Target, a phosphopantetheine-binding protein from Kribbella flavida (perhaps one domain of it): MEHLQQTWPDAFEETVRSLLPAYPAQQPLPPDASFRSVGLDSLGIMTLVMRLQQRFAVRFPPAVVAIANFETPAAAWRTVSAALDDNS
Binder, the starting nanobody: DVQLQESGGGSVQAGGSLTLSCTASGLVSNIILMGWYRQAPGKERELIATINIYGTTAYKDSVQGRFIITRDNTGDNTKSTVTLQMNRLKPEDTAVYYCNTLNKRTLSETWGQGTRVTVSS

Let us look at the site first. On the target, Arg55 and Phe56 sit at its centre, with Trp8 and Pro9 to one side and Leu84, Asp85 and Asp86 to another: greasy surface edged with charge. On the binder, Ile32 and Leu33 in CDR1 rest on Leu84 and Phe56. In CDR2, Thr50 and Asn52 bond to the target's backbone, while Tyr54 reaches Asp85. In CDR3, Leu102 and Leu107 cover Pro9 and its neighbours, and Glu109 pairs with Arg55. Residue numbers simply count along each chain, not by an antibody scheme.

Structures and outcomes here are all computed, not measured: a structure prediction model scores the interface, and each verdict on binding rests on that. The first baseline is the starting nanobody.

## Tyr54Lys/Lys104Arg

Problem: Is the interaction with the target likely to be reinforced by Tyr54Lys in CDR2 together with Lys104Arg in CDR3?

Solution: Yes, likely reinforced, by a plain margin. Tyr54 gives up a side-chain hydrogen bond to the backbone of Asp85 and its packing on Asp85, Asp86 and Asn87; Lys54 finds no lasting contact in exchange. Lys104 touches nothing steadily, but Arg104 forms a salt bridge with Asp85. Opposite charges probably help here, though the pair was tested together and the credit can't be divided. Both substitutions join the baseline.

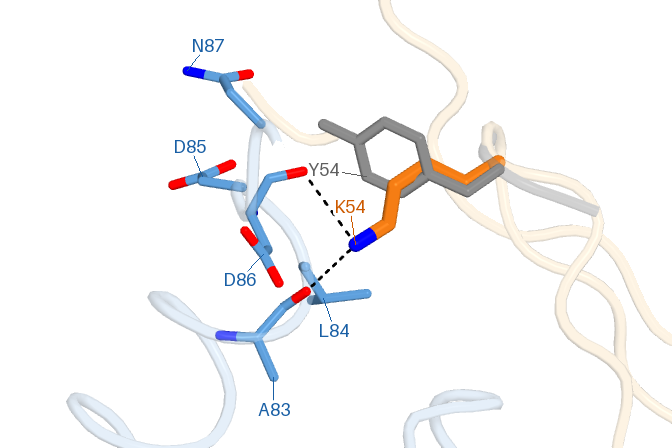
Tyr54Lys near the target's Ala83, Leu84, Asp85, Asp86 and Asn87, with the old side chain in gray, the new one in orange and target residues in blue. Dashes in these pictures mark polar contacts in a single prediction; the text follows the consensus of the predictions, so the two can differ.

## Leu33Phe

Problem: Could Leu33Phe, in CDR1, boost the avidity of the binder for the target?

Solution: No, it is predicted to reduce binding, and by a lot. In the baseline, Leu33 packs on Phe56. For Phe33 the model settles on no trustworthy placement, so there are no new contacts to read. An aromatic ring is bulkier than leucine, and it may simply not fit. The baseline stands.

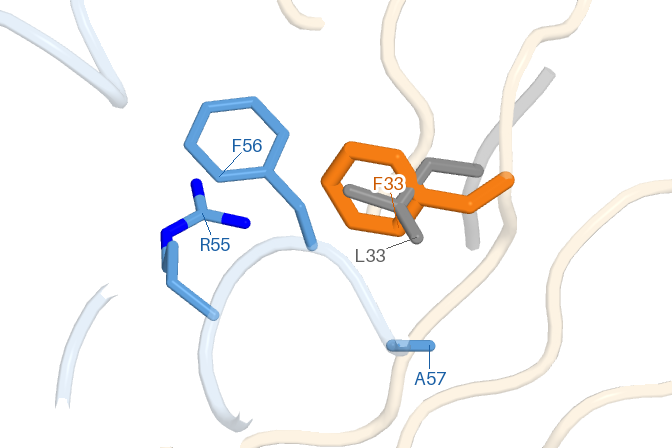
Leu33Phe beside the target's Arg55, Phe56 and Ala57.

## Ile32Leu

Problem: Categorise Ile32Leu, one position earlier in CDR1: affinity-enhancing, affinity-reducing, or affinity-neutral.

Solution: Affinity-neutral, as far as the model can tell. Ile32 packs on Leu84, and Leu32 does the same. The two side chains are equally greasy and equal in size, which probably explains the tie. A few neighbours, Asn52 among them, pick up extra packing without changing the verdict. The baseline keeps Ile32.

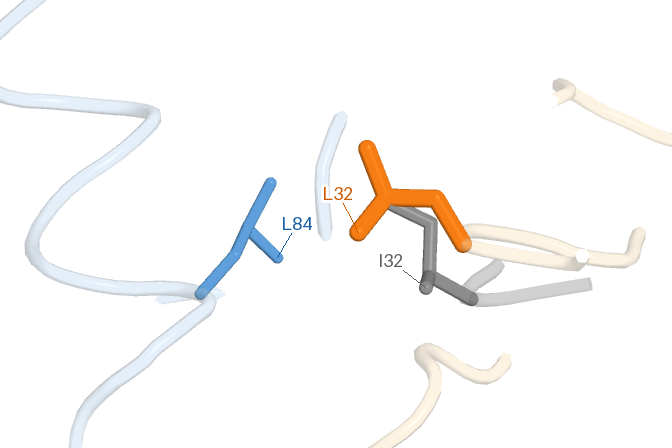
Ile32Leu against the target's Leu84.

## Leu33Thr

Problem: Back to position 33. Is the Leu33Thr mutant a stronger binder?

Solution: Yes, stronger, and the predicted gain is large. Leu33 offers only packing on Phe56. Thr33 keeps that packing and adds a side-chain hydrogen bond to Arg55, something leucine has no polar group to make. That is a likely reason for the gain. Nearby, Asn52 now bonds to the backbone of Phe56 and packs on Leu84, while Ile32 loses its firm hold on Leu84. Thr33 enters the baseline.

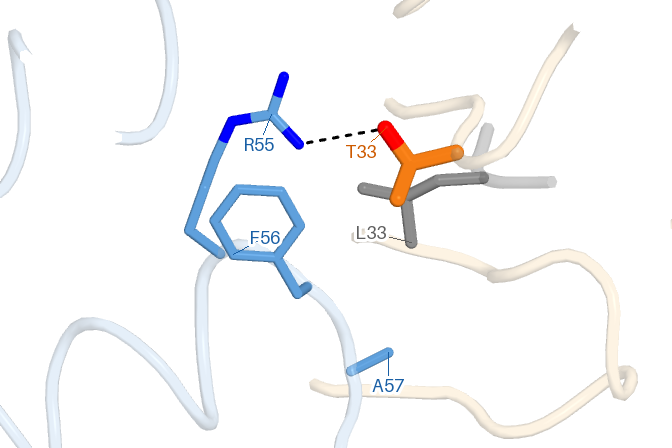
Leu33Thr beside the target's Arg55, Phe56 and Ala57.

## Ile32Val

Problem: With Thr33 in place, is the interaction with the target likely to be reinforced by Ile32Val?

Solution: No, likely undermined, and severely. Ile32 has only a marginal contact with Leu84 in this baseline, and Val32 has no steady one. The larger change lies next door: Thr33 loses its bond to Arg55, and Asn52 loses both its bond to the Phe56 backbone and its packing on Leu84. Valine is smaller than isoleucine, so it may support this corner less well. The baseline is unchanged.

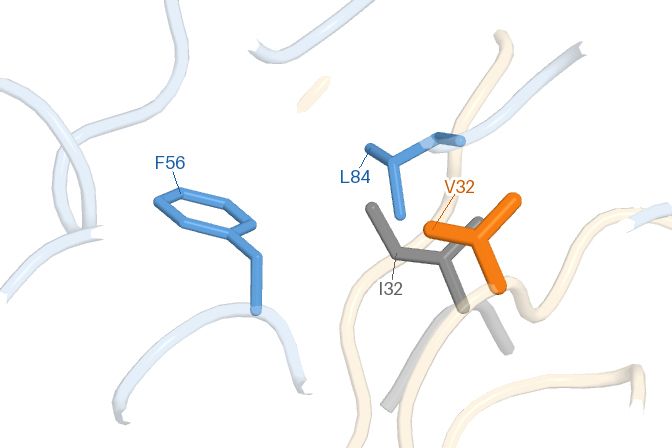
Ile32Val near the target's Phe56 and Leu84.

## Thr33Met

Problem: Could Thr33Met boost the avidity of the binder for the target?

Solution: No, the model expects weaker binding, again by a wide margin. Met33 still packs on Phe56, but the hydrogen bond from Thr33 to Arg55 is gone, and methionine's nonpolar side chain is poorly suited to replace it. Thr50 and Asn52 also lose contacts around Phe56, Ala57 and Leu84. Thr33 stays in the baseline.

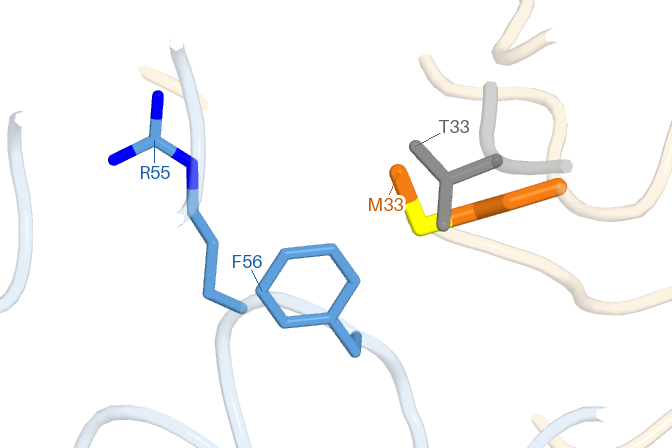
Thr33Met beside the target's Arg55 and Phe56.

## Thr33Met/Ala58Gly

Problem: Categorise Thr33Met/Ala58Gly, which pairs the same CDR1 change with one in CDR2: affinity-enhancing, affinity-reducing, or affinity-neutral.

Solution: Affinity-reducing, strongly so by prediction. In the baseline, Thr33 holds Arg55 and Phe56, while Ala58 packs on Gln54 and Ala57. The model can't place the double mutant with any assurance. Thr33Met alone already fares far worse, so this result says little about glycine at 58. Neither substitution is kept.

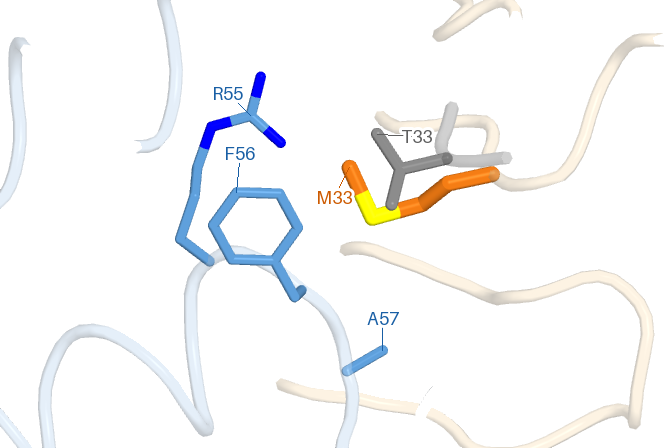
Thr33Met, from the double mutant, beside the target's Arg55, Phe56 and Ala57.

## Glu109Asp

Problem: Is the Glu109Asp mutant, changed late in CDR3, a stronger binder?

Solution: No, it is predicted to bind about as well. Glu109 forms a salt bridge with Arg55, packs on Ala11 and sits rather near Glu14, whose charge is also negative. Asp109 keeps the salt bridge and the awkward neighbour but loses the packing on Ala11. Keeping the negative charge opposite Arg55 probably matters most. The baseline retains Glu109.

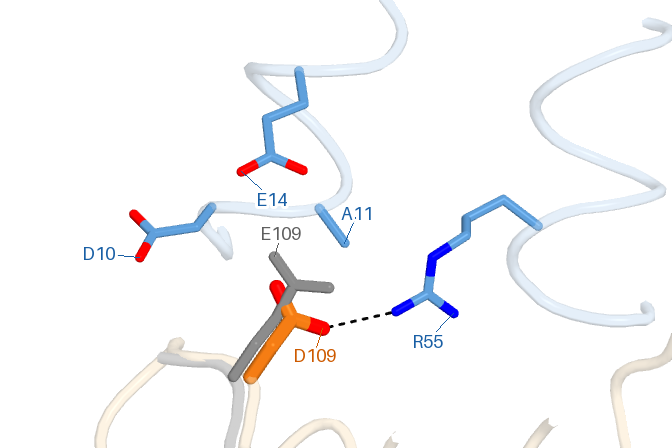
Glu109Asp near the target's Asp10, Ala11, Glu14 and Arg55.

## Asn52Phe

Problem: Is the interaction with the target likely to be reinforced by Asn52Phe, in CDR2?

Solution: No, likely undermined, and heavily. Asn52 is a busy residue: its side chain hydrogen-bonds to the backbone of Phe56 and Ala57, and it packs on Ala57 and Leu84. Phe52 gets no dependable placement. Its side chain is large and can't form those hydrogen bonds, a plausible reason for the loss. Asn52 remains.

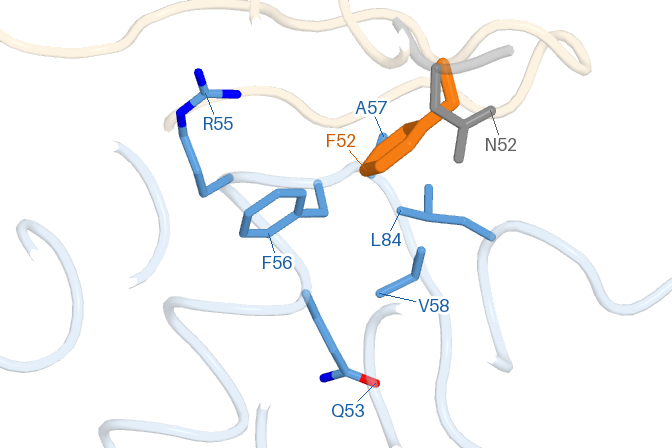
Asn52Phe, laid onto the earlier design's pose, near the target's Gln53, Arg55, Phe56, Ala57, Val58 and Leu84.

## Leu107Val

Problem: Could Leu107Val, in CDR3, boost the avidity of the binder for the target?

Solution: No, it is predicted to reduce binding, by a large amount. Leu107 packs on Thr7, Trp8 and Pro9, and its backbone pairs with that of Asp10. Val107 keeps the backbone pairing but loses all three packing contacts. Valine's side chain is shorter, so it probably falls short of that surface. The baseline keeps Leu107.

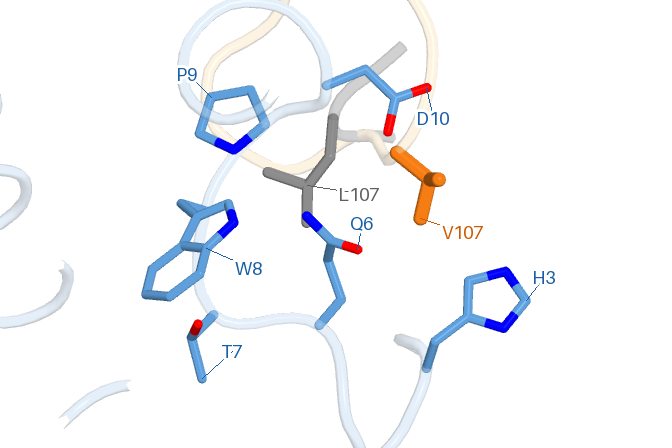
Leu107Val near the target's His3, Gln6, Thr7, Trp8, Pro9 and Asp10.

## Tyr59Lys

Problem: Categorise Tyr59Lys, at the far end of CDR2: affinity-enhancing, affinity-reducing, or affinity-neutral.

Solution: Affinity-reducing, and markedly so in the model. Yet the residue's own listed contact survives: the backbone of residue 59 hydrogen-bonds to Gln54 before and after. The losses are in its neighbours, with Thr50 and Asn52 giving up contacts to Phe56, Ala57 and Leu84. Why a lysine here should disturb them, the contacts do not say. Tyr59 stays.

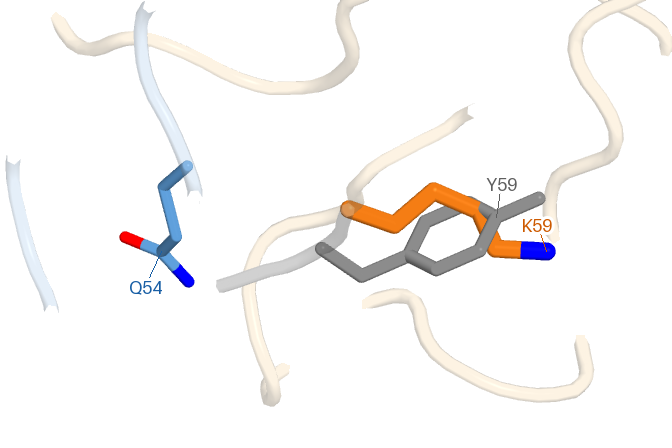
Tyr59Lys beside the target's Gln54.

## Leu107Ser

Problem: Is the Leu107Ser mutant a stronger binder?

Solution: No, it's a weaker binder by prediction, and by a plain margin. Ser107 keeps the backbone pairing with Asp10 and some packing on Pro9, but the contacts with Thr7 and Trp8 disappear. A small polar side chain offers less greasy surface than leucine, which probably explains the predicted loss. Leu107 is retained once more.

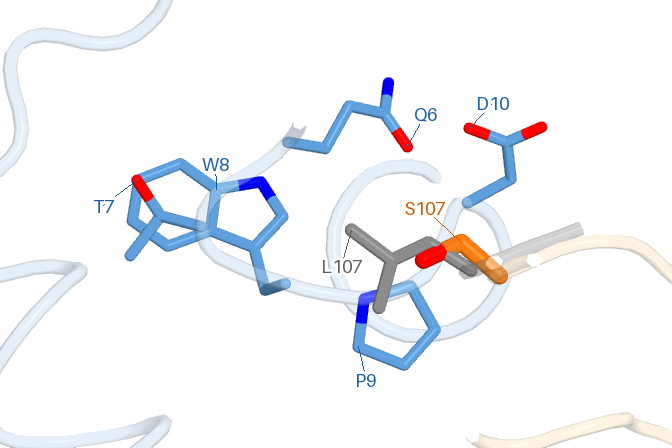
Leu107Ser near the target's Gln6, Thr7, Trp8, Pro9 and Asp10.

## Ala58Val

Problem: Is the interaction with the target likely to be reinforced by Ala58Val, in CDR2?

Solution: No, likely undermined, and badly. Val58 packs on Gln54 and Ala57 just as Ala58 does. However, Thr33 loses its bond to Arg55, and Asn52 loses its bond to the Phe56 backbone and its packing on Leu84. Valine's extra bulk may push the loops slightly out of place. The baseline keeps Ala58.

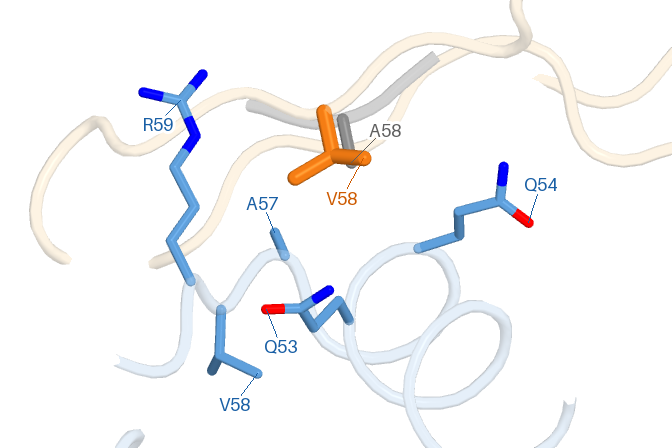
Ala58Val near the target's Gln53, Gln54, Ala57, Val58 and Arg59.

## Thr33Asp/Asn100Val

Problem: Could Thr33Asp in CDR1 with Asn100Val in CDR3 boost the avidity of the binder for the target?

Solution: No, the pair is predicted to reduce binding, by a wide margin. In the baseline, Thr33 and Asn100 each hydrogen-bond to Arg55, and Thr33 packs on Phe56. The model offers no reliable pose for the mutant. Valine can't replace asparagine's side-chain hydrogen bond, which may contribute, but the two effects can't be separated. Neither substitution goes forward.

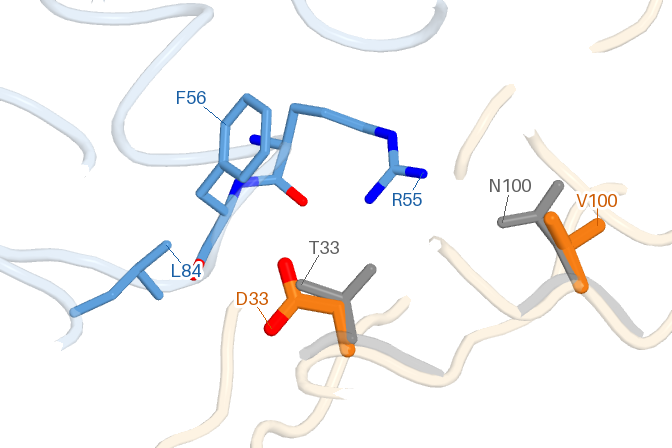
Thr33Asp/Asn100Val, laid onto the earlier design's pose, near the target's Arg55, Phe56 and Leu84.

## Leu102Val

Problem: Categorise Leu102Val, in CDR3: affinity-enhancing, affinity-reducing, or affinity-neutral.

Solution: Affinity-enhancing, by a plain predicted margin. Leu102 packs on Pro9, Ala11 and Phe56; Val102 keeps the first two and gives up Phe56. Ile32 now packs on Phe56 instead, and Ile53 on Leu84. The smaller valine may leave room for that exchange. There is a price: Thr33 no longer bonds to Arg55, though it still packs on Phe56. Val102 joins the baseline.

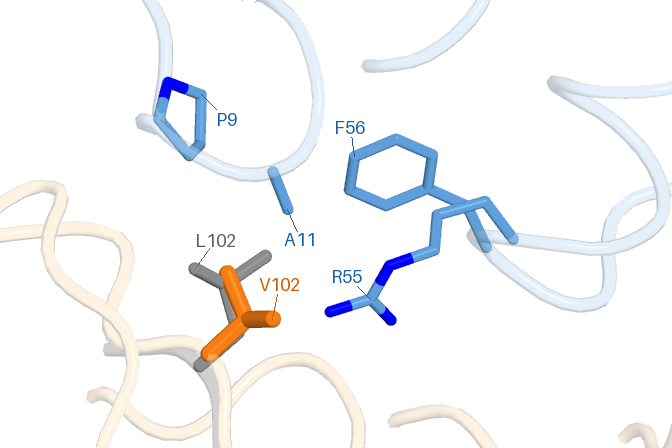
Leu102Val near the target's Pro9, Ala11, Arg55 and Phe56.

## Asn52Ala/Thr56Pro

Problem: Is the Asn52Ala/Thr56Pro mutant, with both changes in CDR2, a stronger binder?

Solution: No, it's a weaker binder by prediction, and plainly so. Asn52 bonds to the backbone of Phe56 and Ala57 and packs on Ala57 and Leu84; Ala52 has only faint contact there. Residue 56 lies at the margin either way. Alanine's side chain can't hydrogen-bond, a likely part of the loss, but the share due to Pro56 is unknown. The baseline keeps Asn52 and Thr56.

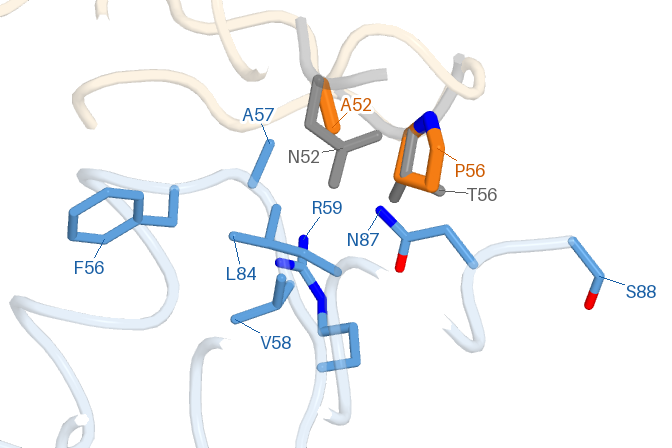
Asn52Ala/Thr56Pro near the target's Phe56, Ala57, Val58, Arg59, Leu84, Asn87 and Ser88.

## What this target wants from a binder

The best design overall is therefore the starting nanobody with Tyr54Lys, Lys104Arg, Leu33Thr and Leu102Val, predicted to bind far better than the start: DVQLQESGGGSVQAGGSLTLSCTASGLVSNIITMGWYRQAPGKERELIATINIKGTTAYKDSVQGRFIITRDNTGDNTKSTVTLQMNRLKPEDTAVYYCNTVNRRTLSETWGQGTRVTVSS

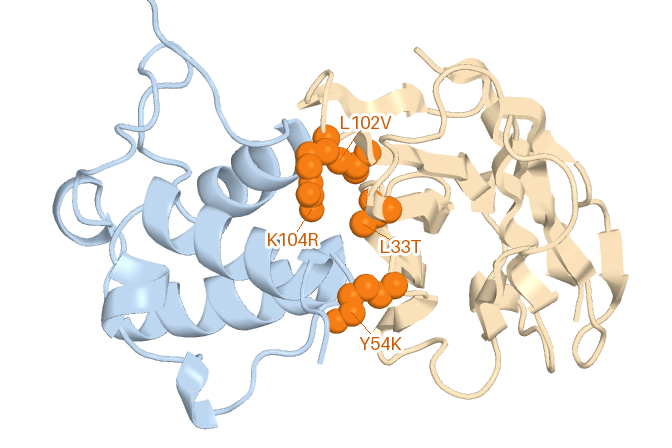
The whole final complex, with the target in pale blue, the binder in pale orange and the side chains that differ from the start as orange spheres.

What do the predictions favor? At position 33, a small polar threonine over Phe56; phenylalanine and methionine both fare far worse. Its bond to Arg55 looks helpful but not essential, since the final model lacks it. At 32, isoleucine or leucine serves, while valine does not. Position 52 favors asparagine, whose side chain reaches the target's backbone; avoid a bulky ring there. Position 58 favors small alanine over valine, and 59 favors tyrosine over lysine, for reasons still unclear.

In CDR3, position 107 calls for leucine against Trp8 and Pro9, while 102 does better with the smaller valine. Position 109 needs an acid facing Arg55, and either length will do. Arginine at 104 suits Asp85, though it was tested only alongside Lys54. The general lesson is to match charge at the rim, keep greasy contacts snug, and avoid adding bulk where CDR1 and CDR2 meet Phe56 and Ala57.